The target was an acylphosphatase from Micrococcales, a small enzyme that hydrolyzes acyl phosphates.

Target sequence: MTATDRIRRRFVVHGSVQGVGFRMAAAHEARRLGVAGSVRNRVDGTVEAEVEGTADAVRAMDAWLAQGPPSARVDRVDAAEAEPRGDEGFRIA

Starting design, a 65-residue minibinder: MITPEEMKRYIELFMIVAKEFAKAYFKAKRTGSKAAAERAERLLKIFKRLDRIFEIFLEQERRAQ

Backbone model:
Amino acid sequence: MTATDRIRRRFVVHGSVQGVGFRMAAAHEARRLGVAGSVRNRVDGTVEAEVEGTADAVRAMDAWLAQGPPSARVDRVDAAEAEPRGDEGFRIA
Amino acid sequence: MITPEEMKRYIELFMIVAKEFAKAYFKAKRTGSKAAAERAERLLKIFKRLDRIFEIFLEQERRAQ
């Protein structure tokens, strides 16, 4: 995997997604998929994830975020392009 | 104070609990079992406690910077 093969996207996850272990589940899945980036709770009740990796891995993470853990209800995921930062690993922020 | 190593252990515990939650949740949806629904609810409370521990860890990390 090279820097020229990496993409980064920002996702904002809407629904009943805070206080249900969403960030821990997201970090677990991100590590399984080999993507880098971060996930955090936003003050407005949403979960924001920035995900960096190969296009295939980022797409897989996007699909996972649309489902979430069984404890969550995901209503909508907004996505936007972002510039790769060269992140190593996935952290909860 | 929660250490990074302890937080790794909490994440591992969360994944075990998440698997058990999924089993109970989908059993309740499939069968209407009240016992499975109650188990899923108890496991959700564990999720909320783990999330709170995680918030404490993040707060500690901010203060250390």

The site centered on a target helix carrying R23, M24, A25 and H28. Around it lay the G19–G21 loop, the P70–S71 loop, the strand residue N41, and I92 and A93 at the chain's end. The binder met this surface with two helices.

All structures were computed, as was every verdict on whether a change strengthened, weakened or preserved binding; nothing was measured. Each mutant was built on the running best, initially the starting design, and compared with it.

## F21H+F54N

Following F21H+F54N, the target was predicted to be bound less well than by the running best. Binder F21, on helix 1, had rested against target P70 and S71, and binder F54, on helix 2, against target R23, M24 and I92. The mutant could not be placed reliably. A small polar asparagine may have covered that largely nonpolar patch poorly, but this pair alone could not show which change mattered.

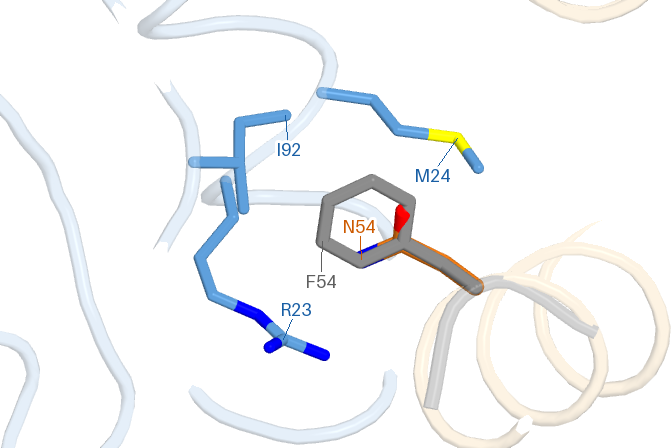
F54N, overlaid on the earlier design's pose near target R23, M24 and I92, with the old side chain gray, the new one orange and target residues blue. Dashes in these pictures mark polar contacts in a single prediction; a bond that most other predictions lack is treated as absent in the text.

## A22Q

A22Q in the binder was expected to leave affinity about intact. The helix 1 alanine had touched target P70, but the mutant's pose was too uncertain to say what glutamine did there. Alanine was kept.

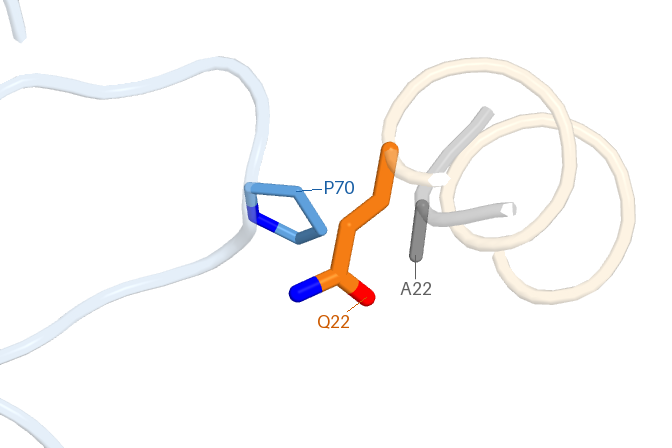
A22Q beside target P70.

## A22F

A22F was flagged as probably binding more loosely than the running best. Again, no dependable pose emerged. Since flexible glutamine had been tolerated, a bulky, rigid ring may have been harder to accommodate beside target P70.

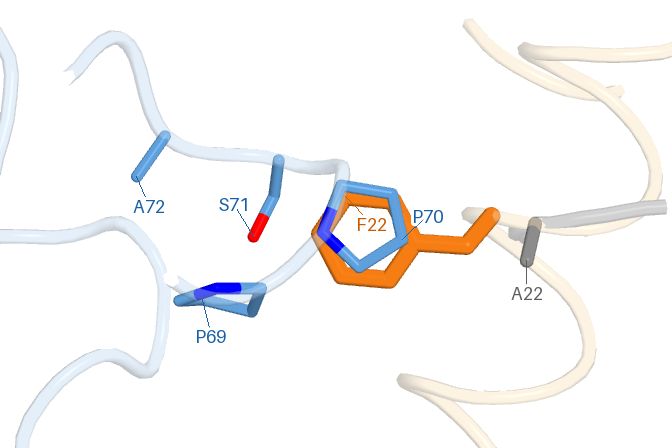
A22F, overlaid on the earlier pose near target P69, P70, S71 and A72.

## Y25A

Y25A, on binder helix 1, had a roughly neutral influence on predicted binding. Tyrosine had only grazed target P70, so presumably little was lost when alanine made no lasting contact. Binder M15 also gained a contact with target A25. The change was not carried forward.

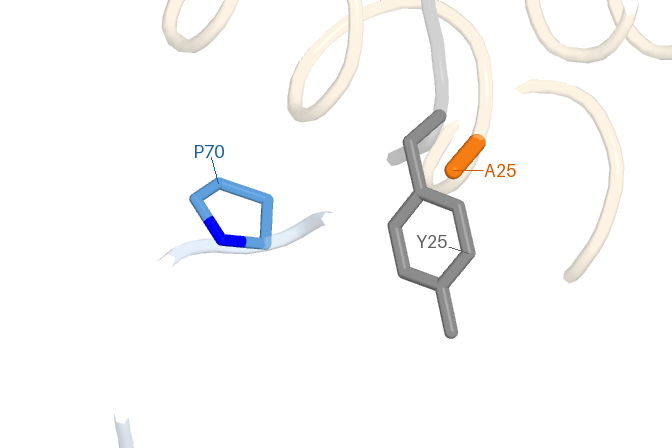
Y25A beside target P70.

## F21H+F54L

When F21H+F54L was tried, modelled binding rose sharply, and this mutant became the running best. Binder H21 lay against target P70 and S71, as phenylalanine had. Binder L54 kept target M24 and I92 but gave up R23, while binder D51 gained a hydrogen bond to the backbone of target G21.

This mutant differed from F21H+F54N only at position 54, so leucine clearly outperformed asparagine, probably because it suited the hydrophobic methionine and isoleucine. How the gain over the start divided between F21H and F54L remained unknown.

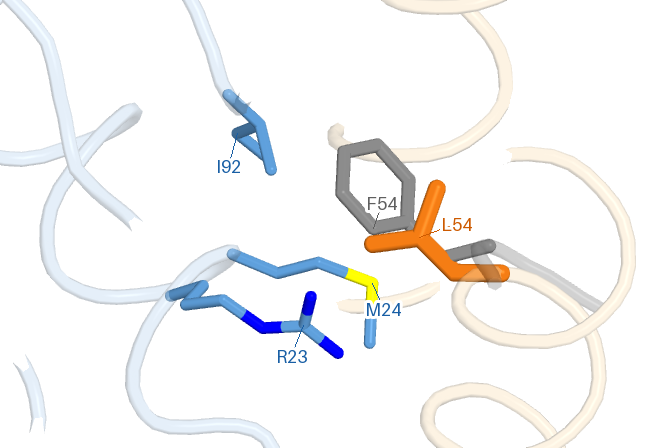
F54L with target R23, M24 and I92.

## E55S

According to the prediction, the E55S mutant bound far worse than the running best. Binder E55 had formed a salt bridge with target R23, whereas serine offered only a hydrogen bond. A short, neutral hydroxyl was apparently a poor substitute for a carboxylate reaching toward the positive arginine.

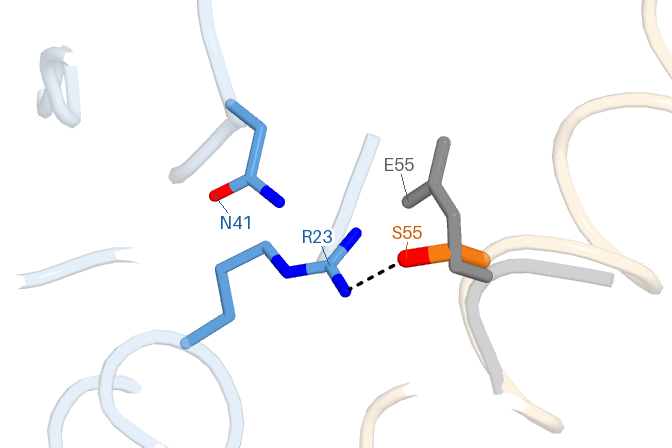
E55S with target R23 and N41.

## M15L

After M15L, the target was predicted to be held less well than by the running best. Both side chains contacted target H28, but binder I11 lost its own contact with that histidine, and binder D51 lost its hydrogen bond to target G21. Branched leucine may have seated the binder differently from flexible methionine.

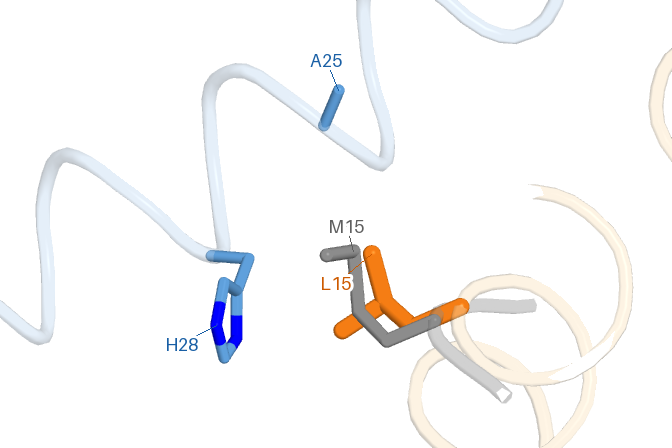
M15L with target A25 and H28.

## F14T+M15R

F14T+M15R in the binder was expected to lower affinity greatly. Binder F14 had covered target G21, M24 and A25, with binder M15 alongside on target H28. The mutant had no trustworthy pose. Replacing two hydrophobic side chains with a small polar one and a charged one plausibly undermined helix 1's packing, though their effects could not be separated.

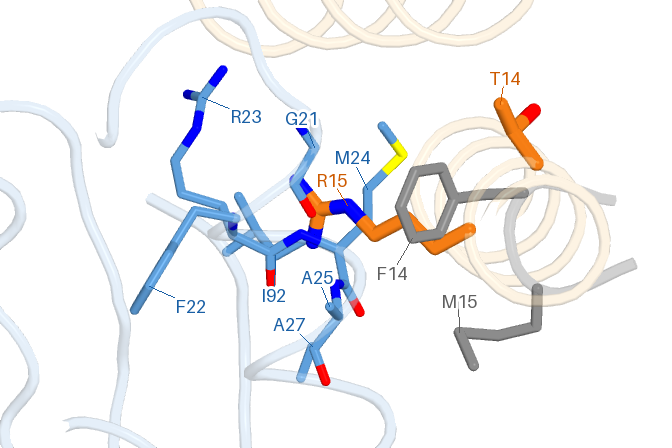
F14T+M15R, overlaid on the earlier pose near target G21–A25, A27 and I92.

## L44S

L44S was computed to be a probably looser binder than the running best. The helix 2 leucine had leaned on target S71, while serine made no consistent contact with the target, likely because it was too short.

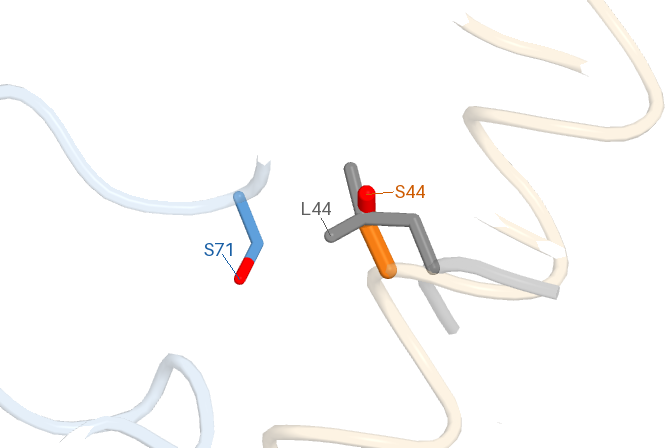
L44S beside target S71.

## L54Y+E55D

Within the binding region, L54Y+E55D strongly disfavored predicted binding. Binder Y54 retained target M24 and I92, and added contact with R23 and a hydrogen bond to the I92 backbone. Binder D55 still formed the salt bridge with target R23. The contacts therefore did not explain the loss; the larger ring, the shorter acid or both may have strained the fit.

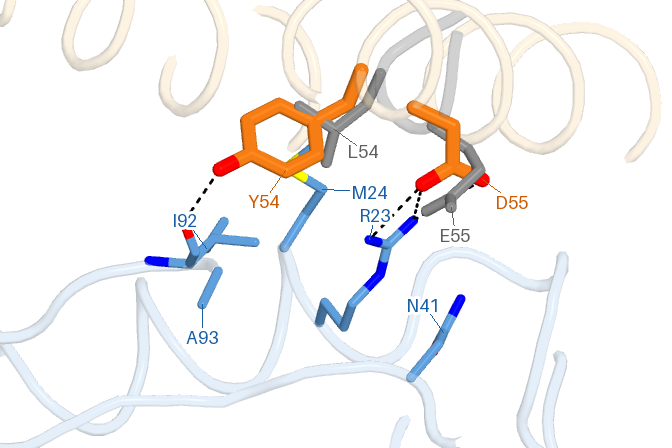
L54Y+E55D with target R23, M24, N41, I92 and A93.

## F47I

With F47I, binding rose greatly in the model, and the change joined F21H+F54L in the running best. Phenylalanine had contacted only target S71, whereas isoleucine reached both V20 and S71. Binder I11 also gained contact with target M24, and binder A22 with target P70. The compact, branched side chain seemed to fit better between the two target loops.

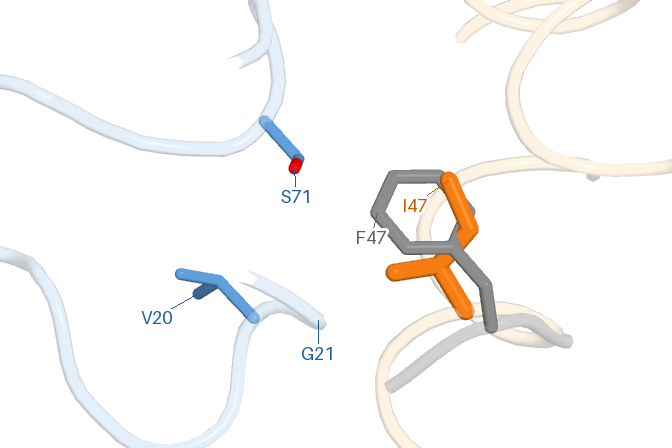
F47I with target V20, G21 and S71.

## L54H

By the prediction, the L54H mutant bound about as well as the running best. Histidine met target M24 and I92 just as leucine had, suggesting that a moderately sized ring could serve despite its polarity. Binder Y10 and I11 lost their contacts with target M24 at no evident net cost. Leucine was retained.

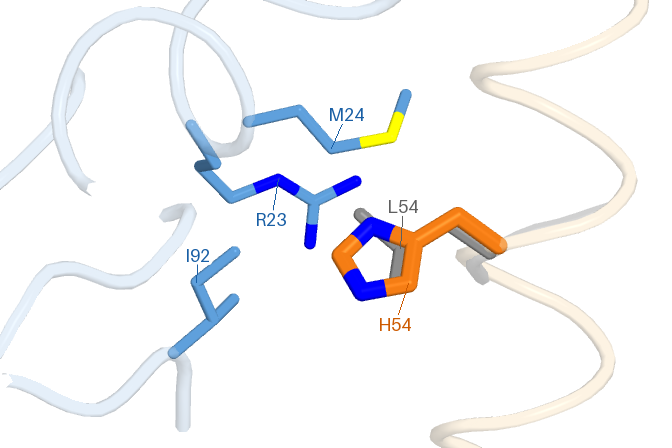
L54H with target R23, M24 and I92.

## H21V+I47H

Following H21V+I47H, the target was predicted to be bound far worse than by the running best. Binder H21 had contacted target P70 and S71, and binder I47 target V20 and S71. The new contacts were unknown because the pose was uncertain. Losing the ring beside the proline, or putting a polar ring beside the target's valine, could each have contributed.

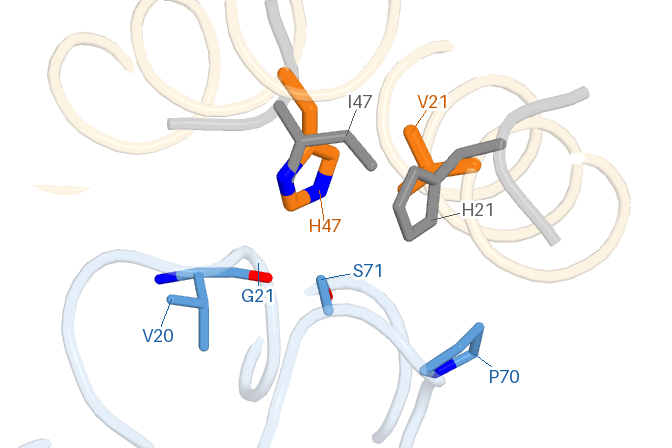
H21V+I47H, overlaid on the earlier pose near target V20, G21, P70 and S71.

## K48I+D51L

K48I+D51L in the binder was expected to reduce affinity sharply. Binder K48 had merely brushed target G19 and V20. Binder D51 had nestled against target G19 and G21, hydrogen-bonded to the G21 backbone and formed a salt bridge with R23. Leucine could supply neither polar interaction, making D51L the likelier cause, but it was not tested alone and no reliable pose was obtained.

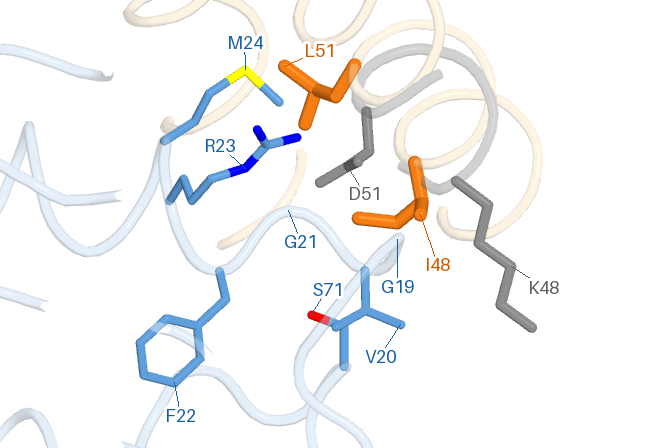
K48I+D51L, overlaid on the earlier pose near target G19–M24 and S71.

## I47L+L58Q

The model flagged I47L+L58Q as probably looser than the running best. Binder L47 lost target V20 and only skimmed S71, hinting that the position of the side chain's branch mattered. Binder Q58 traded leucine's packing against target I92 for hydrogen bonds to the backbone of I92 and A93. Binder L54 also gained contact with target R23, and binder E55 a hydrogen bond to target N41. These additions apparently did not repay the packing lost at one or both changed positions.

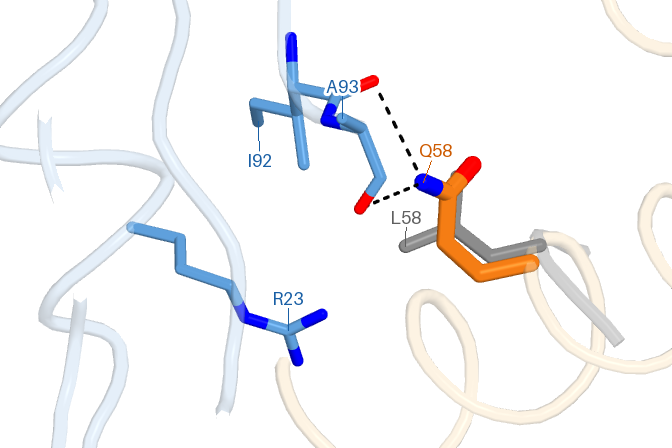
L58Q with target R23, I92 and A93.

## L54W

L54W, within the binding region, disfavored computed binding. Tryptophan kept leucine's contacts with target M24 and I92, and binder L58 gained target A93. Binder Y10 and I11 lost target M24, but that had also happened with the neutral L54H, so the contacts gave no clear explanation. The indole's bulk was a possible cause.

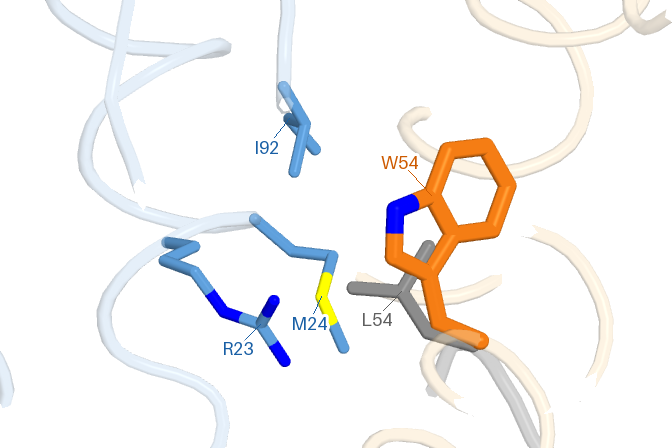
L54W with target R23, M24 and I92.

## I47Y+L54I

When I47Y+L54I was tried, modelled binding dropped steeply. Binder I47 had bridged target V20 and S71, and binder L54 target M24 and I92; the mutant could not be positioned with confidence. A poorly fitting tyrosine would have been consistent with isoleucine's advantage over phenylalanine at position 47, although L54I may also have contributed.

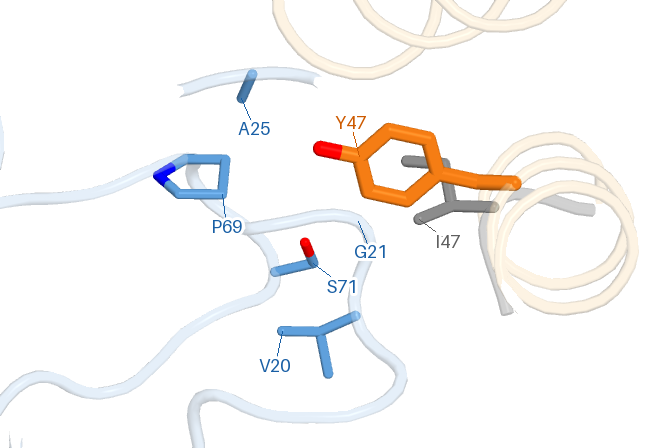
I47Y, overlaid on the earlier pose near target V20, G21, A25, P69 and S71.

## The design and its lessons

The overall best carried F21H+F47I+F54L. It was predicted to bind far better than the start, through a confidently modelled interface.

Final sequence: MITPEEMKRYIELFMIVAKEHAKAYFKAKRTGSKAAAERAERLLKIIKRLDRILEIFLEQERRAQ

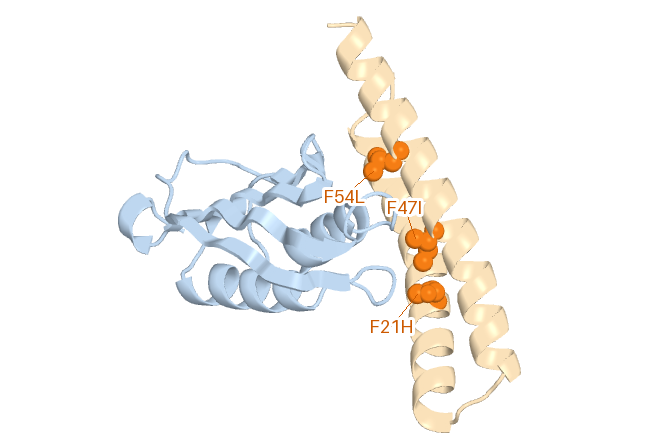
The whole final complex, with the target pale blue, the binder pale orange and the side chains that differ from the start as orange spheres.

On binder helix 2, the predictions favored acidic residues flanked by medium-sized hydrophobic ones. Binder D51 and E55 both paired with target R23, with the cleaner evidence for glutamate at 55. Isoleucine at 47 spanned target V20 and S71, leucine at 44 reached target S71, and leucine or histidine at 54 covered target M24 and I92, with binder L58 alongside.

On helix 1, the favored design placed F14 and M15 against the target helix, and a histidine ring at 21 against target P70 and S71. Position 22 accepted alanine or glutamine, and tyrosine at 25 appeared dispensable in the starting design.

The predictions argued against large aromatics at binder positions 22 and 47, tryptophan or asparagine at 54, serine at 44 or 55, and leucine at 15. Paired changes also cautioned, less directly, against giving up binder F14, D51, L58 or the ring at 21. Overall, they favored preserved charge pairing and well-fitted side chains over extra bulk or additional hydrogen bonds.